# Building a Nanobody Interface Around an Acidic Helix of SdhE

An aspartate stood at the centre of this site, a negative charge on a helix with greasy side chains close by. A binder had to answer that charge while also covering the oily surface beside it. The target was the FAD assembly factor SdhE from Alphaproteobacteria, a small protein that helps attach FAD to succinate dehydrogenase. The binder was a nanobody, which meets its target mainly through three loops, CDR1, CDR2 and CDR3. All structures and binding effects described here were computed, not measured.

Target sequence: MTDLTPLTEIETLKKAIRYRAEHRGTKEADWLIGGFIRSHISDFSNEEIHHLKSLVDLDDESFFKQVDSPQKPYLMLIQLFKTYKDSL

Starting nanobody: QVQLVETGGGLVQAGGSLRLSCAASGSVSSILKVGWFRQAPGKEREFVATINSFFGSTYYADSVKGRFTISRDNGKNMVYLQMHSLKPEDTAIYYCAARHVGYTGSPDRYQYWGQGTQVTVSS

The predicted pose of the binder on its target:
């Protein structure tokens, strides 16, 4: 356990992640990215939550660029997202 | 579909060690988490440990922290529970369980369960 972020800050980040993921501006993106976050938000450690926040804060063009050509620190997050997308 | 098979259970003296193995087959590339659970006679099944297949992060029940270690073999679809400093209260049937990416049940629910392996710790 290397991330000492306070619990209240983590819960605030999770709420922001959920809101951002569900309000992308198109029905398809809201459903896909929002669904991913709704399904898995409780499955991430505090360190992963910080990376997830920066990933979902990207605009849609930049987000889907990461999906197509993932870079650190998003490699495993994108692999999980693609696995989620394939499970639909 | 995922099939899980536990091995490595047995009889051991208090203070001893055992290593349990969980072999996964079927749709294994979509597994998000693998967990170990245990159930003693007359008790409810309880969480022991879990490992995330994507990030490798681990979590343990307080009762086993410092004594048990969960790990995985990336190439063999195997998850292990290394148990040290065993106590009579660790006596239980130990179950391996798995949860797929995209499963929408409660965060603490698992979709696939093995048949279990008996661990008996004598005093």
């Amino acid at each position: 356990m290397t991330d000492l972020t306070p619990l209240t800050e983590i819960e605030t980040l999770k709420k922001a992640i959920r809101y951002r993921a569900e309000h992308r501006g198109t029905k398809e993106a809201d459903w896909l990215i929002g669904g991913f976050i709704r399904s898995h938000i409780s499955d991430f450690s505090n360190e992963e939550i910080h990376h997830l926040k920066s990933l979902v804060d990207l605009d849609d063009e930049s987000f889907f660029k990461q999906v197509d050509s993932p870079q650190k620190p998003y490699l495993m997050l994108i692999q999980l997202f693609k696995t989620y997308k394939d499970s639909l | 579909q995922v099939q899980l098979v536990e091995t490595g259970g047995g009889l051991v003296q208090a203070g001893g060690s055992l290593r349990l193995s969980c072999a996964a087959s079927g749709s294994v590339s979509s597994i998000l988490k693998v967990g170990w659970f245990r159930q003693a006679p007359g008790k409810e099944r309880e969480f022991v440990a879990t490992i995330n297949s994507f990030f490798g992060s681990t979590y343990y029940a307080d009762s086993v922290k410092g004594r048990f270690t969960i790990s995985r073999d990336n190439g063999k679809n195997m998850v292990y529970l290394q148990m040290h400093s065993l106590k009579p209260e660790d006596t239980a049937i130990y179950y391996c369980a798995a949860r797929h990416v995209g499963y929408t049940g409660s965060p603490d629910r698992y979709q696939y369960w093995g048949q279990g392996t008996q661990v008996t710790v004598s005093s």

Both chains are numbered sequentially, so the nanobody positions do not follow an antibody numbering scheme.

The aspartate was target Asp43. In the starting model, binder Lys33 (CDR1) formed a salt bridge with it, and Leu32 lay against it. In CDR2, Phe54 and Phe55 covered an oily patch that included target Met76 and Leu80. In CDR3, Val101 sat against target His40, Leu80, Thr83 and Tyr84, while the backbone of Gly102 hydrogen-bonded to His40. Each trial below was compared with the parent sequence, the best design up to that point.

## Trial 1: Ser57Ile/Gly102Asp

Binder Ser57, in CDR2, touched target Glu48 only lightly. Gly102, in CDR3, supplied the backbone hydrogen bond to His40. The double variant was built from the parent sequence and was predicted to be a much weaker binder. The model gave no reliable placement for it, so the new contacts are unknown. Aspartate may have been unwelcome because it brought bulk and negative charge where glycine had neither, but the two mutations could not be separated. The parent sequence stayed unchanged.

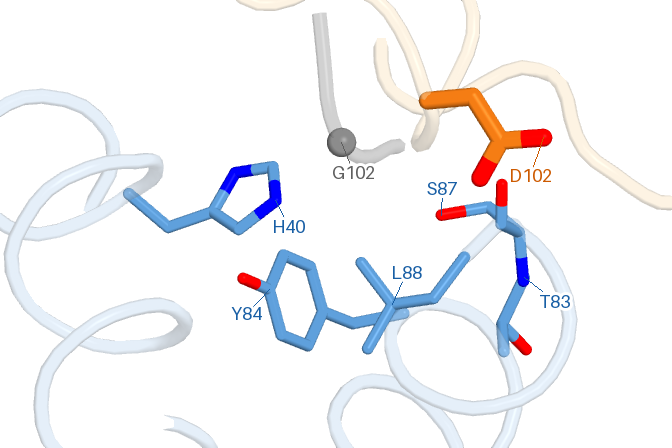
Gly102Asp laid onto the earlier design's pose, with the old side chain gray, the new one orange, and target His40, Thr83, Tyr84, Ser87 and Leu88 blue. Each close-up shows one of several predicted models, with close polar atoms joined by dashes; a bond that most other predictions lack is treated as absent in the text.

## Trial 2: Phe55Trp/Arg99His

Binder Phe55 lay against target Phe44, Glu48, Met76, Leu77 and Leu80. Arg99, in CDR3, only brushed target Ser39. The predicted interaction between the target and the double variant suffered badly. Again no trustworthy pose emerged. Tryptophan is larger than phenylalanine and may have fitted poorly, though the histidine mutation could also have contributed. The parent sequence was kept.

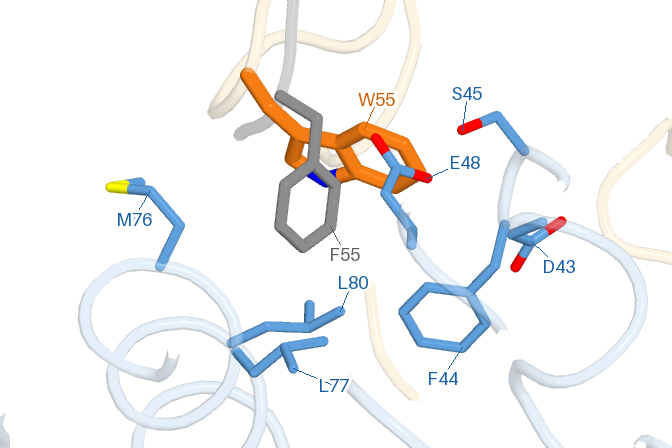
Phe55Trp laid onto the earlier design's pose, with target Asp43, Phe44, Ser45, Glu48, Met76, Leu77 and Leu80.

## Trial 3: Phe55Leu/Tyr59Gln

This trial returned to Phe55 and its oily patch, now with a smaller side chain. The second residue, Tyr59 in CDR2, had no lasting contact with the target. Together, the mutations in the binder were predicted to weaken binding to the target by a large margin. The binding pose was too uncertain to read contacts from. Leucine is oily but lacks an aromatic ring, which may have left the patch less well covered. The parent sequence was retained.

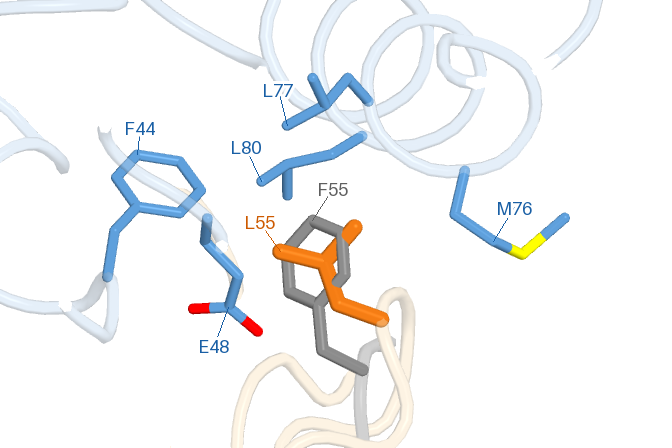
Phe55Leu, with target Phe44, Glu48, Met76, Leu77 and Leu80.

## Trial 4: Ser30Arg/Tyr103Pro

Binder Ser30, in CDR1, lightly touched target Thr83, and Tyr103, in CDR3, had no steady contact. Modeling suggested that, upon Ser30Arg/Tyr103Pro, the binder gained affinity for the target. Pro103 now lay against target Tyr84 and Leu88, while Arg30 made only light contact with Thr83 and Ser87. Elsewhere, binder Ser57 gained a hydrogen bond to Glu48, and Arg99 a salt bridge with Asp43. The added contacts fit the gain, but the pair was not tested apart. Both mutations entered the parent sequence.

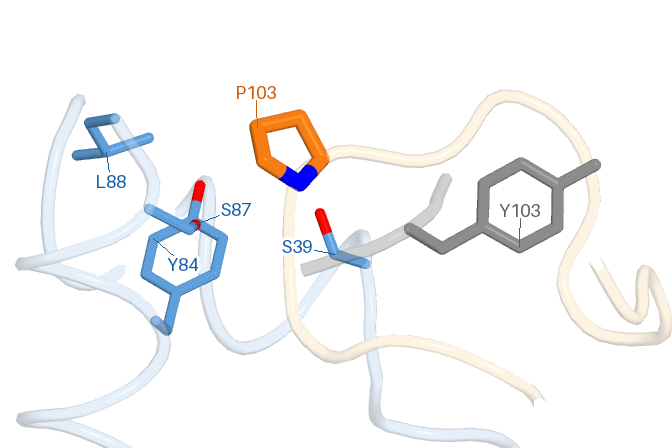
Tyr103Pro, with the old binder laid onto the new pose and target Ser39, Tyr84, Ser87 and Leu88 drawn.

## Trial 5: Leu32Phe/Arg99Tyr

In the new parent, binder Leu32 lay against target His40, Asp43 and Leu80. The side chain of Arg99 hydrogen-bonded to the backbone of Ser39 and paired with Asp43. The double mutation was expected to weaken binding. Phe32 kept its predecessor's three contacts, but Tyr99 only grazed Asp43. The hydrogen bonds from Asn52 to the Asp43 backbone and from Ser57 to Glu48 also disappeared. Loss of the positive charge at position 99 was a likely contributor. The parent sequence was not changed.

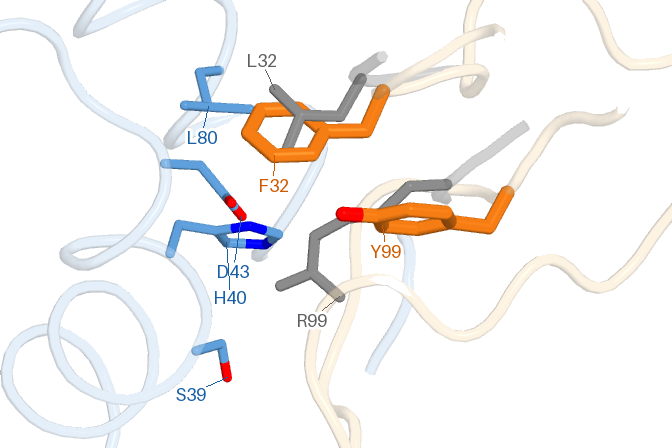
Leu32Phe and Arg99Tyr, with target Ser39, His40, Asp43 and Leu80.

## Trial 6: Leu32Ser/Pro103Val

Leu32 still bridged target His40, Asp43 and Leu80, and Pro103 rested on Tyr84 and Leu88. The double variant, built from the parent sequence, was predicted to be a far weaker binder. No dependable interface was modelled. Serine is small and polar, so it probably could not replace leucine's oily contact, but the share owed to Pro103Val remained unknown. The parent sequence stood.

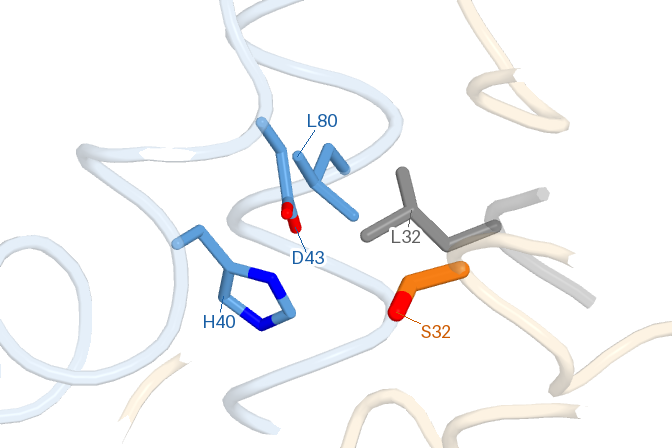
Leu32Ser, with target His40, Asp43 and Leu80.

## Trial 7: Arg99Lys

This single mutation exchanged one positive side chain for another at the position that paired with Asp43 and hydrogen-bonded to the Ser39 backbone. The predicted interaction between the target and the variant benefited. Lys99 kept the salt bridge but not the hydrogen bond. Meanwhile, the backbone of binder Thr104 gained one to Ser39. Retaining the charge probably mattered, although the contacts did not clearly show why lysine surpassed arginine. Lys99 joined the parent sequence.

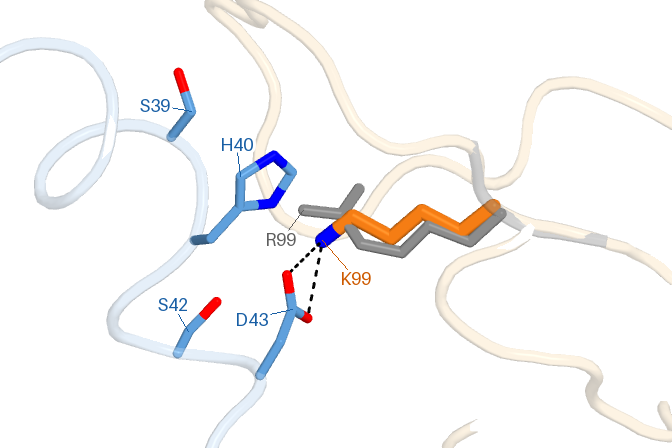
Arg99Lys, with target Ser39, His40, Ser42 and Asp43.

## Trial 8: Lys33Tyr/Phe54Ile

Binder Lys33 held its salt bridge with Asp43, and Phe54 lay against target Gln79, Leu80 and Thr83. Replacing both in the binder was predicted to weaken binding to the target severely. The model could not settle on a pose. Tyrosine lacks lysine's positive charge and isoleucine lacks an aromatic ring. Either loss could have hurt, and the trial did not distinguish them. The parent sequence remained in place.

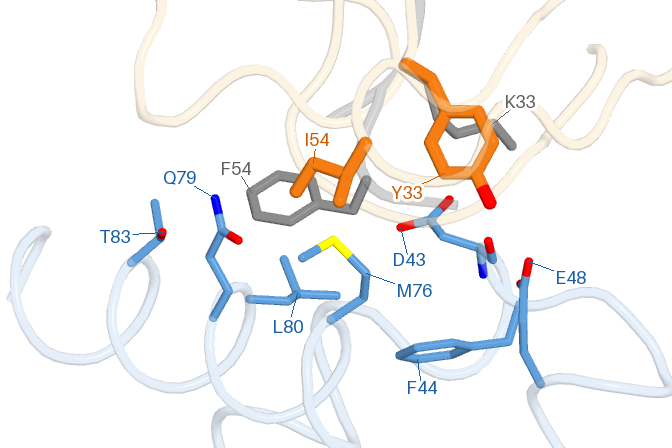
Phe54Ile and Lys33Tyr laid onto the earlier design's pose, with target Asp43, Phe44, Glu48, Met76, Gln79, Leu80 and Thr83.

## Trial 9: Leu32Met/His100Leu

Leu32 sat on target His40, Asp43 and Leu80, while binder His100, in CDR3, only skimmed His40. Modeling suggested that, upon Leu32Met/His100Leu, the binder gained a great deal of affinity for the target. Met32 touched the same three residues as before, and Leu100 made the same light contact as histidine. The side chain of Lys99 also gained a hydrogen bond to the Ser39 backbone. These small changes did not fully explain so large a gain, nor did they show which mutation mattered more. Both were carried forward.

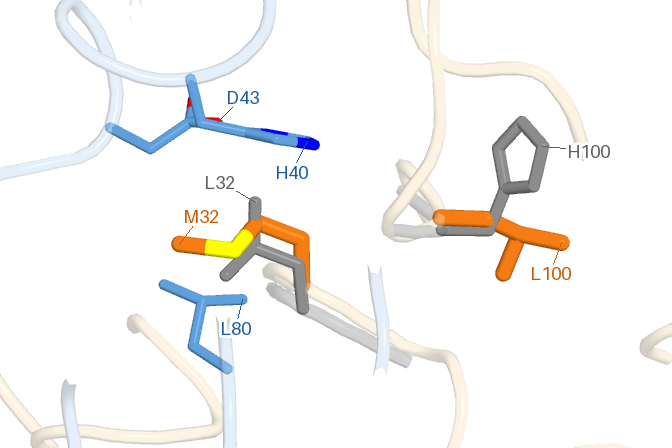
Leu32Met and His100Leu, with target His40, Asp43 and Leu80.

## Trial 10: Gly102Asp

Gly102Asp was now tried alone, at the position whose backbone hydrogen-bonded to His40. It was expected to weaken binding greatly. The hydrogen bond to His40 survived, and Val101 moved against His40, but Lys99 and Thr104 lost their hydrogen bonds to Ser39. The added bulk and negative charge probably disturbed the neighbouring part of CDR3. Glycine stayed in the parent sequence.

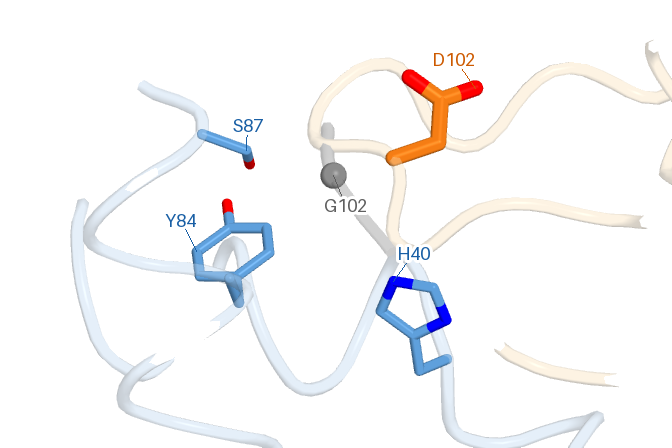
Gly102Asp, with target His40, Tyr84 and Ser87.

## Trial 11: Phe55Leu/Leu100Val

Phe55 now covered target Phe44, Glu48, Met76 and Leu77, and Leu100 lightly touched His40. The variant was built from the parent sequence and was predicted to be a much weaker binder. Leu55 kept Phe44 and Glu48 but lost Met76 and Leu77, while Val100 touched His40 as lightly as before. The Ser57 hydrogen bond to Glu48 was also gone. Leucine's smaller, non-aromatic side chain plausibly covered less of the patch, though Leu100Val may have contributed. Neither mutation was kept.

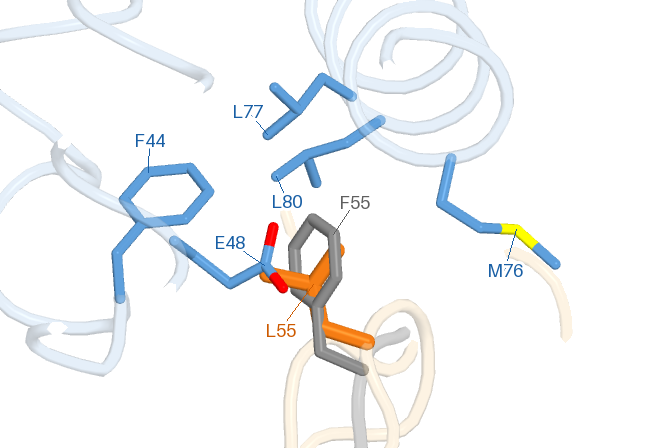
Phe55Leu, with target Phe44, Glu48, Met76, Leu77 and Leu80.

## Trial 12: Leu100Met/Asp108Ser

Leu100 made its slight contact with His40, and binder Asp108, also in CDR3, lightly touched target Ser42. The predicted interaction between the target and the double variant was essentially unaffected. Met100 preserved the light contact, whereas Ser108 had no steady one. Methionine and leucine are both oily, which may be why the exchange was tolerated. The parent sequence was left as it was.

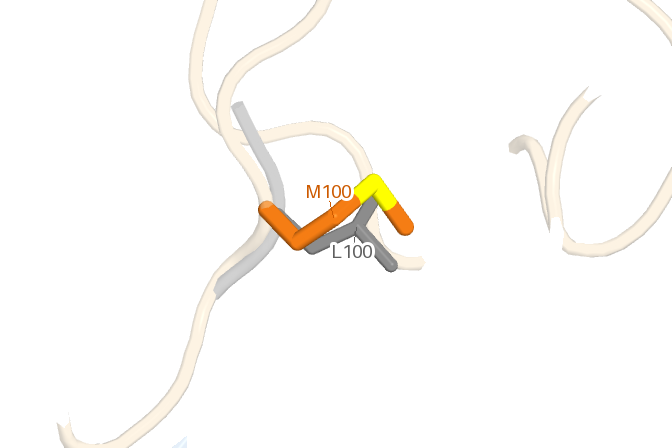
Leu100Met, with no target residue close enough to be drawn.

## Trial 13: Phe55Met/Leu100Tyr

Phe55 was exchanged for a flexible, oily side chain, and Leu100, still only skimming His40, for an aromatic one. Together in the binder, these mutations were predicted to weaken binding to the target strongly. Met55 kept Glu48, Met76 and Leu77 but lost Phe44, and Tyr100 gained nothing beyond the old light contact. The missing aromatic ring at position 55 may have mattered, but the pair left this unproven. The parent sequence was unchanged.

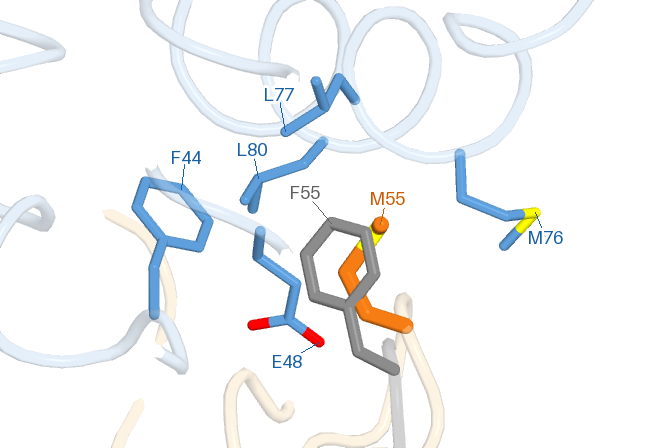
Phe55Met, with target Phe44, Glu48, Met76, Leu77 and Leu80.

## Trial 14: Pro103Leu/Thr104Ser

Pro103 rested on target Tyr84 and Leu88. Thr104 lay against Ser39 and hydrogen-bonded to it through its backbone. Modeling suggested that, upon Pro103Leu/Thr104Ser, the binder lost much of its affinity for the target. Leu103 had no steady contact, and Ser104 only grazed Ser39. Oiliness alone evidently did not restore proline's contacts, perhaps because leucine is more flexible. Proline and threonine were retained.

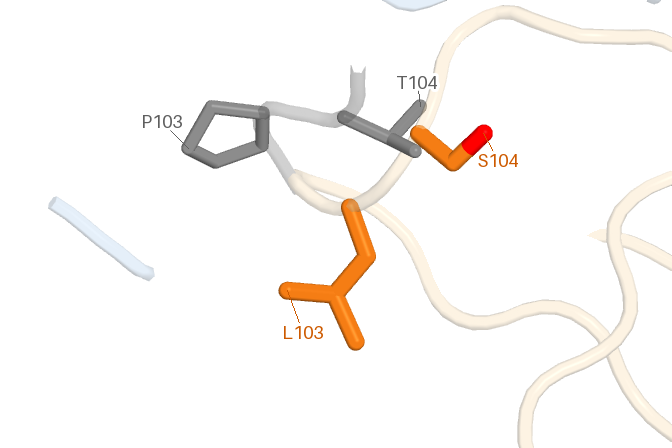
Pro103Leu and Thr104Ser, with the old binder laid onto the new pose and no target residue close enough to be drawn.

## Trial 15: Asn52Phe

The side chain of binder Asn52, in CDR2, hydrogen-bonded to the backbone of Asp43. Its replacement by phenylalanine was expected to weaken binding considerably. Phe52 lay against Asp43 without that hydrogen bond, and Lys33 lost its close packing there. Phe55 gained contact with Leu80, but this did not offset the change. The likely reason is that an oily ring cannot replace asparagine's polar group. Asparagine was kept.

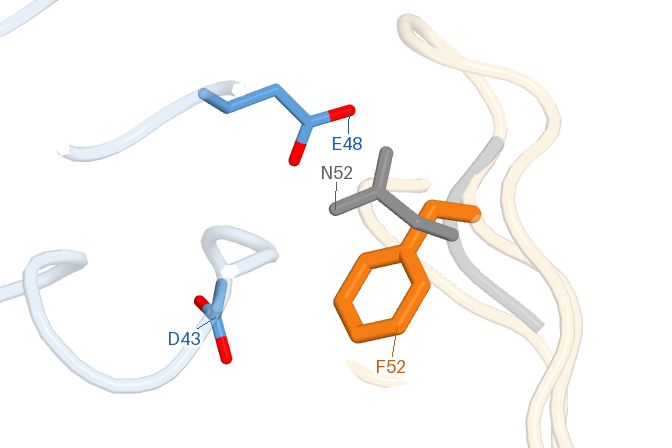
Asn52Phe, with target Asp43 and Glu48.

## Trial 16: Leu100Ile/Gly102Asp

Leu100 lightly touched His40, and the backbone of Gly102 hydrogen-bonded to the same residue. The double variant, built from the parent sequence, was predicted to be a far weaker binder. Ile100 kept the light contact and Asp102 the hydrogen bond, but Lys99 and Thr104 again lost theirs to Ser39. New contacts from Val101 to His40 and from Pro103 to Ser87 did not compensate. The pattern matched Gly102Asp alone, suggesting that aspartate's bulk and charge were again at fault. The parent sequence from Trial 9 therefore remained the best.

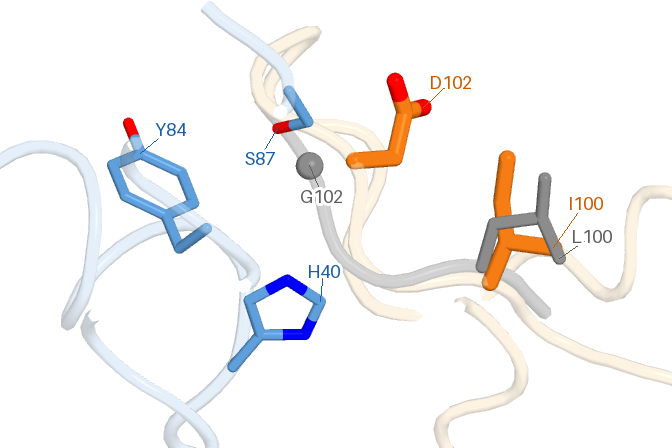
Gly102Asp and Leu100Ile, with target His40, Tyr84 and Ser87.

## The final design

The best design carried Ser30Arg, Leu32Met, Arg99Lys, His100Leu and Tyr103Pro, and was predicted to bind far more strongly than the starting nanobody.

Final nanobody: QVQLVETGGGLVQAGGSLRLSCAASGSVSRIMKVGWFRQAPGKEREFVATINSFFGSTYYADSVKGRFTISRDNGKNMVYLQMHSLKPEDTAIYYCAAKLVGPTGSPDRYQYWGQGTQVTVSS

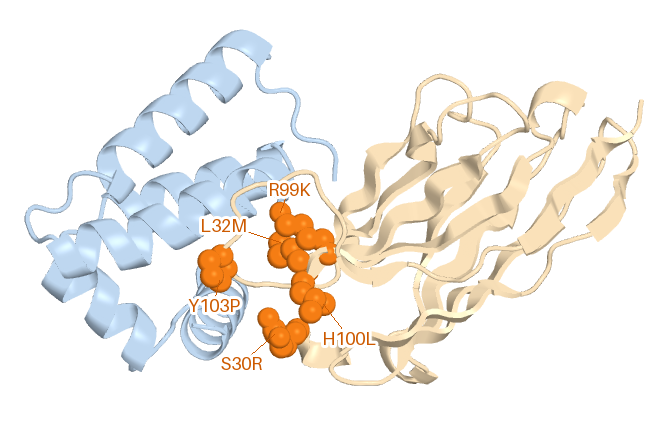
The whole final complex, with the target pale blue, the binder pale orange, and the side chains that differ from the start shown as orange spheres.

## What this target wants from a binder

The predictions favor positive charge facing target Asp43. Lysine served at binder position 99 and did better than arginine, while Lys33 supplied a second salt bridge. Losing charge at either position accompanied weaker predicted binding, though always alongside another mutation. Asparagine at position 52 is favored for its hydrogen bond to the Asp43 backbone, and phenylalanine was a poor substitute even when tested alone.

Over the oily patch, the predictions favor phenylalanine at position 55. Tryptophan, leucine and methionine all fared much worse, but each came with a second mutation. Phe54 also looks worth keeping, on thinner evidence. Position 32 suits an oily side chain, with methionine in the best design. Serine there looks risky.

In CDR3, glycine at position 102 is the clearest requirement, since aspartate was harmful even alone. Proline at 103 appears useful beside Tyr84 and Leu88, and Thr104 helps hold Ser39, although neither was tested by itself. Position 100 tolerated methionine in place of leucine. The less favorable results with valine, tyrosine and isoleucine there were clouded by their partner mutations. The individual value of Arg30 remains open.